The target is a DUF4911 domain-containing protein from Leptotrichiaceae, or possibly a single domain of it. Its binding site spans a helix rich in charged side chains and the neighbouring strands, which offer hydrophobic patches and exposed backbone. The binder is a nanobody (VHH).

Target sequence: MIDYEYIIKIDRKDIDIMNKITEAYEGIGNIRTLSASEGLVKILTNKYFLNDVDLMLEKIRKVFKINVEVLSIKKWEGEI

Starting nanobody: QGQLVESGGGLVQPGGSLRLSCADAGDTSSSIFTAWYRQAPGKERELVARINEWGIIIYADFVKGRFTISRDNAKSTLYLQMNSLKPEDTAMYYCARTDYGDDVSGRDYWGQGTRVTVSA

Structure prediction before any mutation:
Amino acid sequence: MIDYEYIIKIDRKDIDIMNKITEAYEGIGNIRTLSASEGLVKILTNKYFLNDVDLMLEKIRKVFKINVEVLSIKKWEGEI
Amino acid sequence: QGQLVESGGGLVQPGGSLRLSCADAGDTSSSIFTAWYRQAPGKERELVARINEWGIIIYADFVKGRFTISRDNAKSTLYLQMNSLKPEDTAMYYCARTDYGDDVSGRDYWGQGTRVTVSA
């Protein structure tokens, strides 16, 4: 079940590695590119993994030196 | 590192308001997020509201616009403004901070809590 959507800005050069790193954290979130030219990606997750996603993003920023800017976290439409 | 001290709890009538404060004497430069949790007798601790390092706020569904989390970085203080209080809000309220630790894992810090009782 998806509860939340992260909208994230990164440098466009980092999109491929950002996708690969996030996919290696299997089960906490699903990443998709919104706009490669604008460096926009989204991560879909549920309420139980919010803290894990934030920790992953901080590790991405500090260890991999990717400039991660979280623009928003929106609650997903709640039809369930 | 860091001591969290909650204050502002008390006894209030239904429909009343309280403002909780959480003084954070620790070094918050590594903070990933800060939050308010609550625990009623016989229940599990549950998230009330959180704010992360990018300033994004998430409220639990039961808040329904009644509470507002805020942070005063100059005073190193986290607030929870609680309005339209209900008996169901009766609980011990805790502030918490999660840091990005030196070992690249999260470290959690908790206060001792402040009691909120909503009763006629």

Structures and binding changes alike come from computer prediction, with nothing measured in the lab. Residues are numbered sequentially along each chain, not by an antibody scheme. Every swap is in the binder, and each mutant is built on and compared with the working design, meaning the best one so far.

## Mutant 1: Y100P and R107P

In the binder's CDR3, Y100 lies against target E58, K59 and K62, while R107 has no lasting contact. The two swaps weaken predicted affinity for the target. No reliable bound pose emerges. Proline removes the aromatic ring and restricts the backbone, so lost packing or a distorted loop could be responsible.

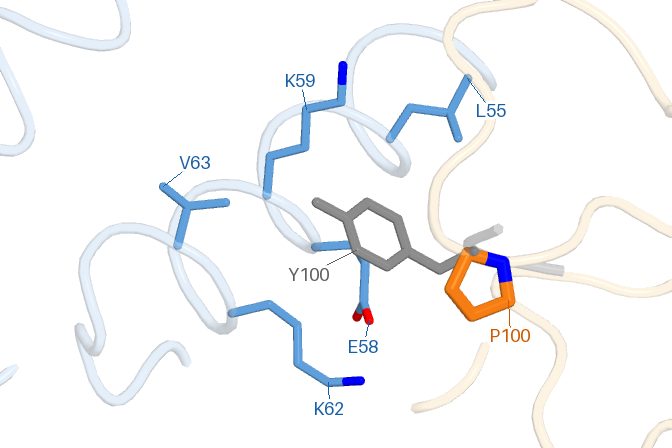
Y100P near target E58, K59 and K62, with the old side chain in gray, the new one in orange and target residues in blue. Only one of the repeated predictions is pictured each time, with dashes for its possible hydrogen bonds; some don't hold up in repeat predictions, and the text doesn't count them.

## Mutant 2: N52D and Y59F

In CDR2, N52 grazes target D54 and I73, and Y59 grazes target Y4. After these swaps, the binder is expected to hold on more loosely than the working design does. Its placement is uncertain. A new negative charge beside target D54 may be unfavorable, though the lost tyrosine hydroxyl could also matter.

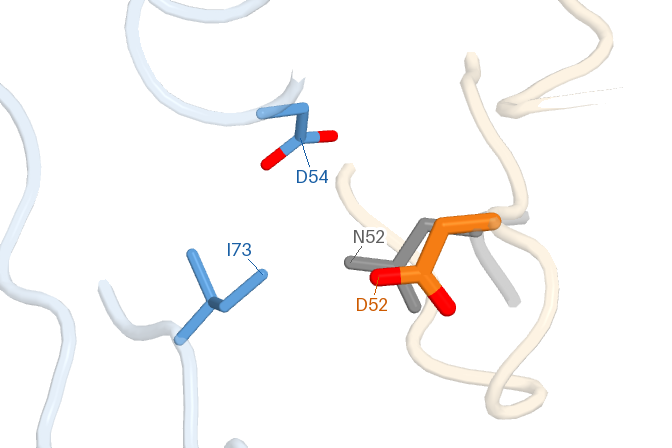
N52D beside target D54 and I73.

## Mutant 3: W54V

Binder W54, in CDR2, rests on target strand residues E69 and V70. The computed consequence of valine here is weakened binding. There is no dependable pose to inspect, but valine is probably too small to cover the same surface.

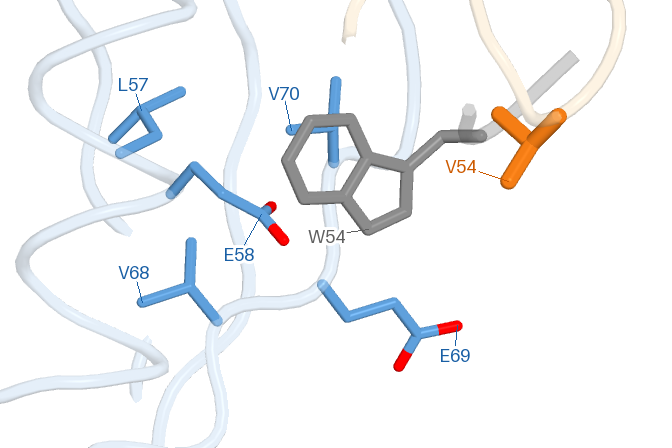
W54V with target L57, E58, V68, E69 and V70.

## Mutant 4: F33L and E53N

F33 in CDR1 contacts target N51. E53 in CDR2 forms a salt bridge with target R61 but sits near the like charge of target E58. Together the swaps greatly improve predicted affinity, and this mutant becomes the working design.

Binder L33 touches target N51 and D54, and binder N53 hydrogen-bonds to target E58. Nearby, binder N52 gains a hydrogen bond to target D54, and binder W54 settles against target L57 and E58, while binder Y100 leaves that glutamate. Trading charge repulsion for a hydrogen bond plausibly outweighs the lost salt bridge, although neither swap is tested alone.

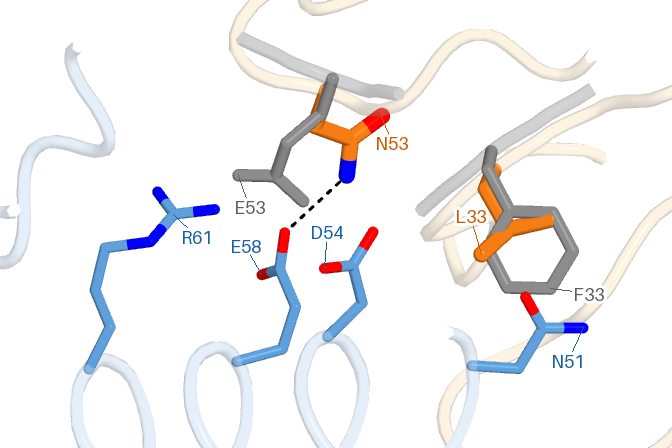
F33L and E53N with target N51, D54, E58 and R61.

## Mutant 5: I32Y and W54G

I32 in CDR1 sits on target D54, L55 and E58. Binder W54 now spans target L57, E58, V68, E69 and V70 and hydrogen-bonds to the V68 backbone. With both swapped, the modelled grip is far looser than the working design's. No trustworthy pose results. Glycine likely leaves a gap between helix and strand, and tyrosine may crowd the helix.

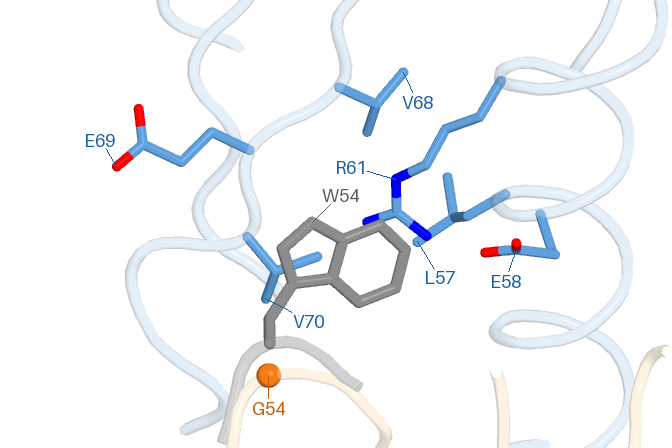
W54G with target L57, E58, R61 and V68 to V70.

## Mutant 6: W54I

This swap changes only binder W54, whose ring bridges the target's helix and strand. The predicted result is greatly weakened binding. The binder cannot be placed with confidence. Isoleucine is hydrophobic but has neither a broad ring nor a side-chain hydrogen-bond donor, suggesting that hydrophobicity alone is insufficient.

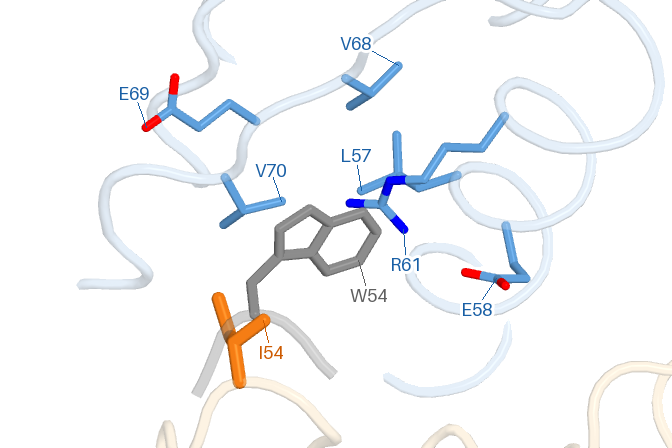
W54I with target L57, E58, R61 and V68 to V70.

## Mutant 7: W54F

Phenylalanine replaces binder W54, which touches target L57, E58 and V68 to V70. The swap sharply weakens computed affinity. The smaller ring contacts target R61, E69 and V70 but cannot hydrogen-bond to the V68 backbone, and binder N53 loses its bond to target E58. The site appears to favor tryptophan's size and ring NH over aromatic character alone.

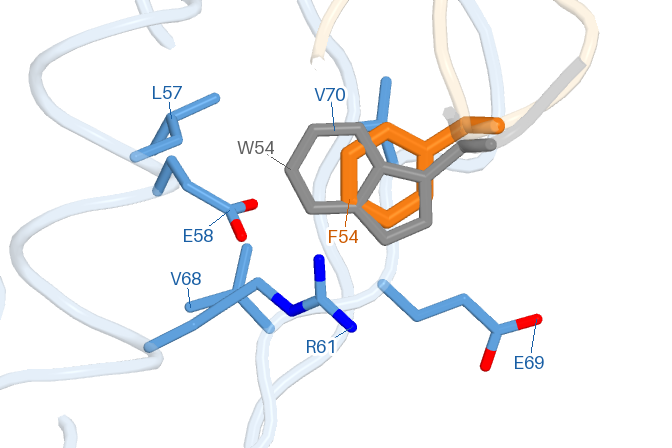
W54F with target L57, E58, R61 and V68 to V70.

## Mutant 8: I58Q and V104F

I58 in CDR2 lies on target Y4, L50 and I73, while V104 in CDR3 only brushes target L55 and K59. After the swaps, the binder is predicted to hold on more tightly than the working design, and both are carried forward.

Binder Q58 keeps the same partners, and binder F104 spreads across target E58, K59, K62 and V63. Binder R50 gains packing with target L50, and binder N52 with target D54. Binder L33, W54 and Y100 lose it with target D54, E69 and K59, respectively. A ring covering the lysines' hydrocarbon stems is a plausible source of the gain, but the pair's effects cannot be separated.

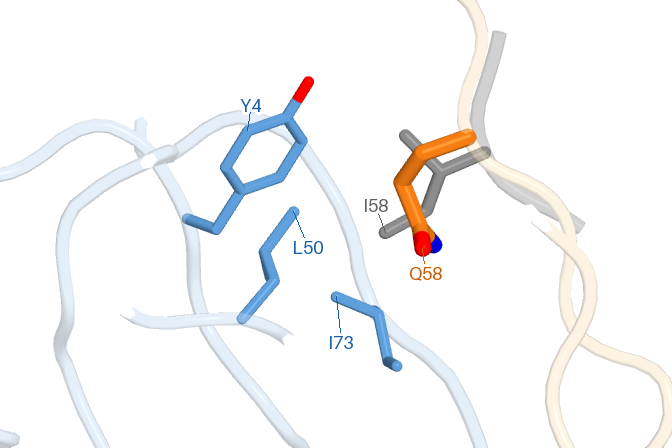
I58Q with target Y4, L50 and I73.

## Mutant 9: I32N and L33Y

In CDR1, I32 contacts target D54, L55 and E58, and L33 contacts target N51. The modelled consequence is weakened binding. Binder N32 hydrogen-bonds to the backbone of target N51 and still touches target D54, while binder Y33 both touches and hydrogen-bonds to target N51. These polar contacts may not repay the packing that isoleucine supplies along the helix.

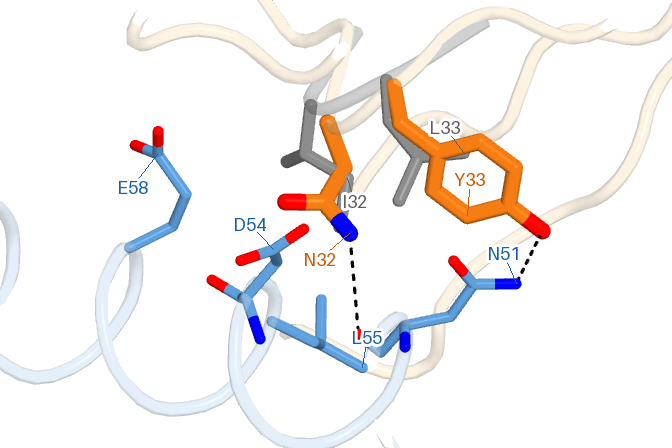
I32N and L33Y with target N51, D54, L55 and E58.

## Mutant 10: N53S

Binder N53 donates a hydrogen bond to target E58. Serine here improves predicted affinity and joins the working design. It bonds to the same glutamate, so the contacts do not explain the gain. The shorter side chain may simply fit more easily.

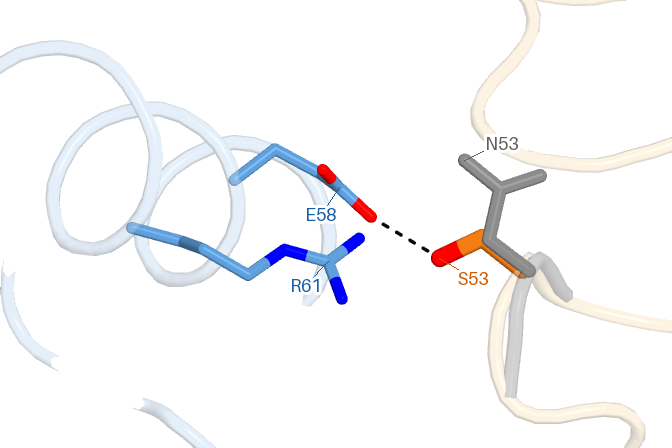
N53S beside target E58 and R61.

## Mutant 11: L33H and I56L

Binder L33 touches target N51, and I56 in CDR2 lies along target V70, S72 and I73. After these swaps, the expected hold is much looser than the working design's.

Binder H33 adds a hydrogen bond to target N51, but binder L56 no longer reaches target V70. Binder S53 loses its bond to target E58, and binder W54 loses both its packing there and its bond to the target V68 backbone. Either swap may be nudging CDR2 out of position.

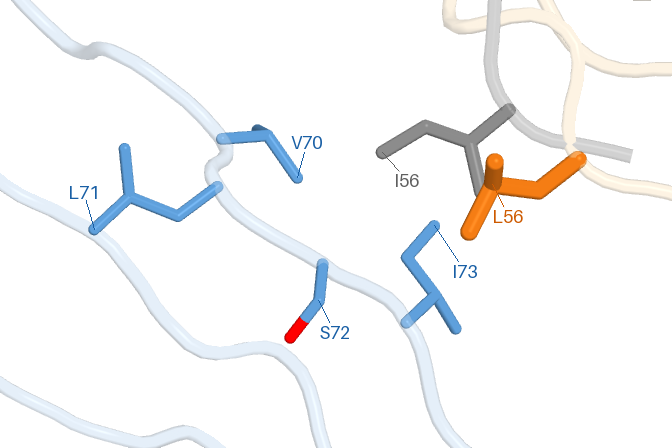
I56L along target V70, L71, S72 and I73.

## Mutant 12: R50S

R50 in CDR2 leans on target L50, hydrogen-bonds to target N51 and forms a salt bridge with target D54. The predicted consequence of serine is severely weakened binding. No convincing pose is found. Serine is short and uncharged, so it presumably cannot replace arginine's anchorage on the helix.

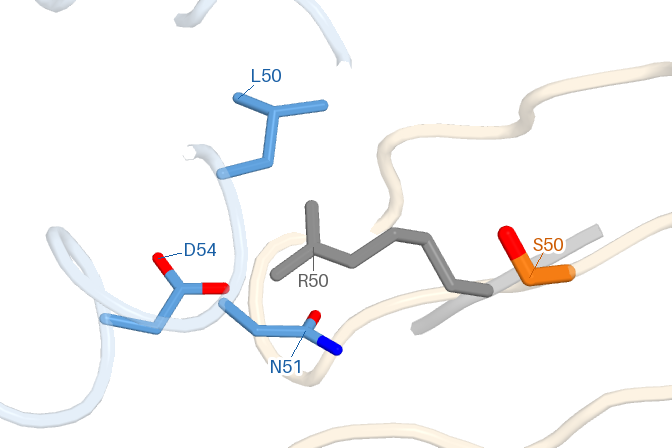
R50S with target L50, N51 and D54.

## Mutant 13: L33V

Binder L33 rests against target N51. Valine leaves predicted affinity about as it is, and the working design keeps leucine. Binder V33 only skims target N51 and D54, which suggests that close packing here contributes little.

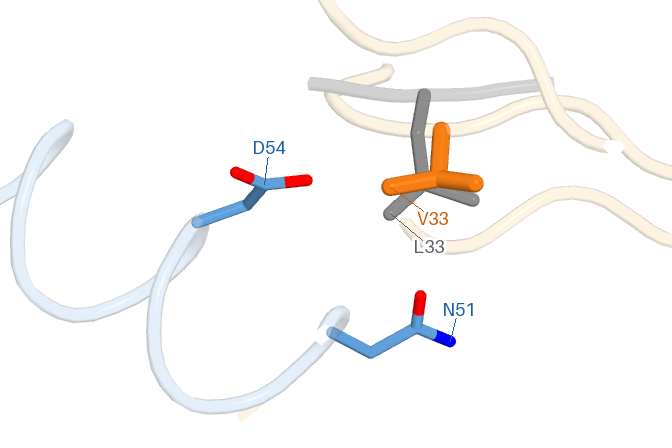
L33V near target N51 and D54.

## Mutant 14: S105D

S105 in CDR3 makes glancing contact with target L55. After the swap, the binder is modelled to hold on about as tightly as the working design, which keeps serine. Aspartate makes the same faint contact, so its charge probably faces mostly solvent.

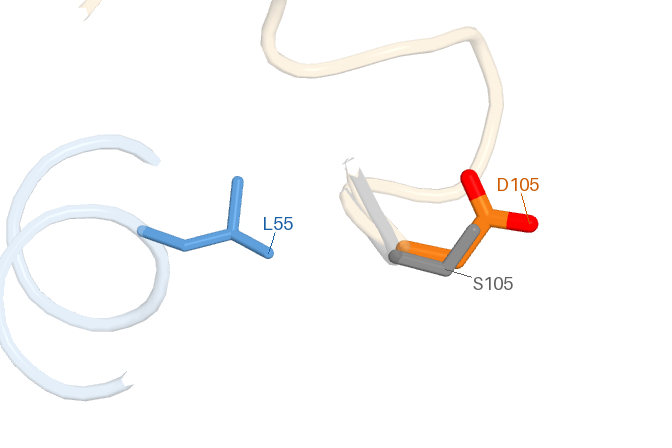
S105D near target L55.

## Mutant 15: Q58V

Binder Q58 now sits against target Y4 and I73. The computed consequence of valine is strengthened binding, and the swap is kept. Binder V58 touches the same residues, which likely suit a nonpolar neighbour better than an amide. Elsewhere, binder D103 gains a salt bridge with target K59 and binder N52 loses its hydrogen bond to target D54, so a wider adjustment may contribute.

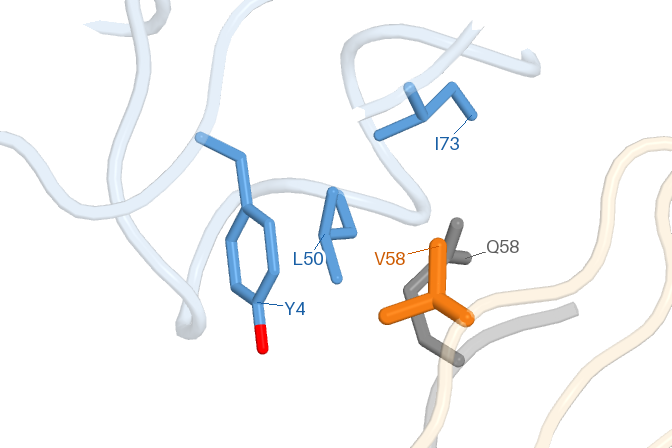
Q58V with target Y4, L50 and I73.

## Mutant 16: W54F

This swap recurs in a changed setting, where binder W54 contacts target L57, E58, R61 and V68 to V70 and bonds to the V68 backbone. It greatly weakens predicted affinity. Phenylalanine retains target L57, R61, V68 and V70 but lacks the backbone bond. The links from binder S53 to target R61 and from binder D103 to target K59 also go, though binder N52 regains its bond to target D54. The improved surroundings apparently cannot make up for the missing indole.

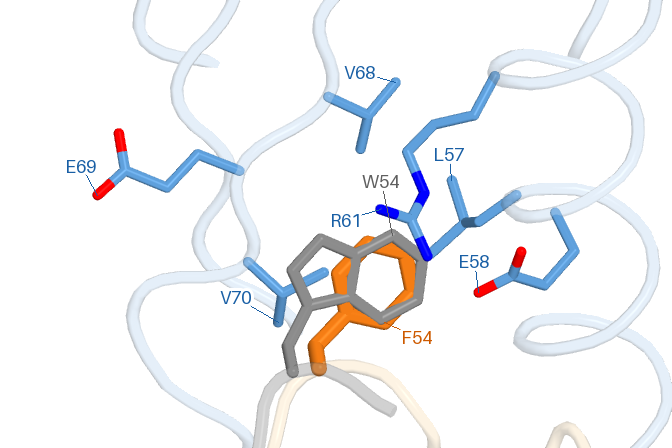
W54F among target L57, E58, R61 and V68 to V70.

## Mutant 17: W54E and I56L

Binder W54 fills the space between the target's helix and strand, and binder I56 covers target V70, S72 and I73. With both swapped, the binder is expected to hold on far more loosely than the working design.

Binder E54 forms a salt bridge with target R61 and touches target V70, while binder L56 keeps target V70 and I73. Some packing appears elsewhere, but binder S53 loses its hydrogen bonds and binder D103 its salt bridge. An ion pair seems a poor substitute for the large ring, though I56L may share the blame.

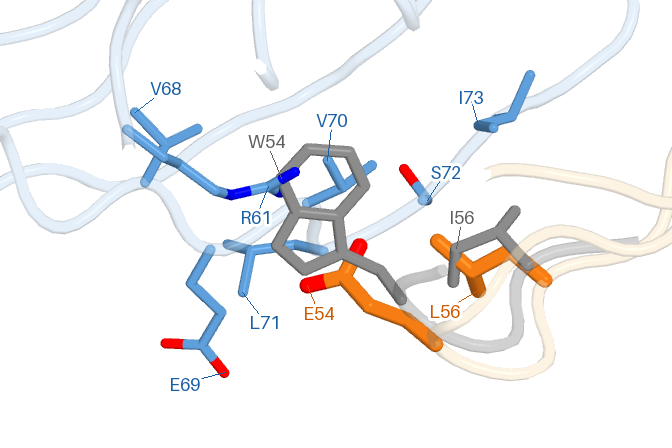
W54E and I56L with target R61 and V68 to I73.

## Mutant 18: D99Y

D99 in CDR3 scarcely reaches target L55. The predicted effect of tyrosine is much weaker binding. Binder Y99 makes no stable target contact. Binder Y100, D103 and S53 lose their interactions with target K62, K59 and R61, respectively, while binder N52 regains its bond to target D54. Direct contacts at the swapped position do not explain the drop; aspartate may help hold CDR3 in shape.

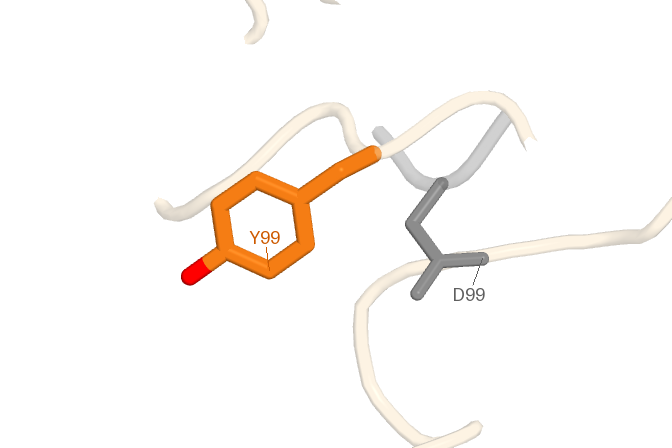
D99Y, with no target residue close enough to be drawn.

## The resulting design

The best design overall is mutant 15, which carries F33L, E53S, I58V and V104F relative to the start and is predicted to bind far better, with a confidently modelled interface.

Final nanobody: QGQLVESGGGLVQPGGSLRLSCADAGDTSSSILTAWYRQAPGKERELVARINSWGIIVYADFVKGRFTISRDNAKSTLYLQMNSLKPEDTAMYYCARTDYGDDFSGRDYWGQGTRVTVSA

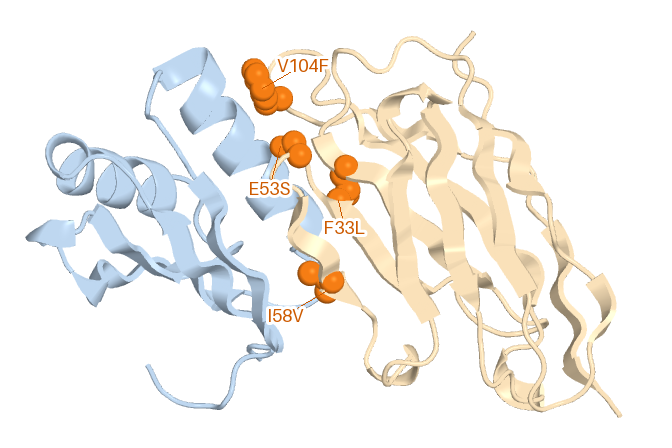
The whole final complex, with the target in pale blue, the binder in pale orange and side chains that differ from the start as orange spheres.

## What this target wants from a binder

The predictions favor an interface anchored by binder W54 and R50. Tryptophan spans helix and strand while bonding to the target V68 backbone, and every replacement tried fares worse. Arginine supplies the reach and charge to pair with target D54.

Around these anchors, they favor a small, neutral hydrogen-bonding residue at binder position 53, facing target E58 and R61, and a compact nonpolar one at binder position 58, against target Y4 and I73. Binder I32 and I56 are worth retaining for their packing, although they are changed only in paired swaps. The same caveat applies to the aromatic F104 in CDR3, which covers the helix alongside binder Y100. Binder D103 and framework D61 add salt bridges to target K59 and K75, respectively, but neither is tested directly.

Binder position 33 accepts leucine or valine, and position 105 serine or aspartate. The predictions argue against replacing binder D99 with tyrosine, despite its minimal contact, and against giving up packing for a new polar bond. More tentatively, they discourage prolines in CDR3 and acidic residues at binder positions 52 and 53, opposite target D54 and E58.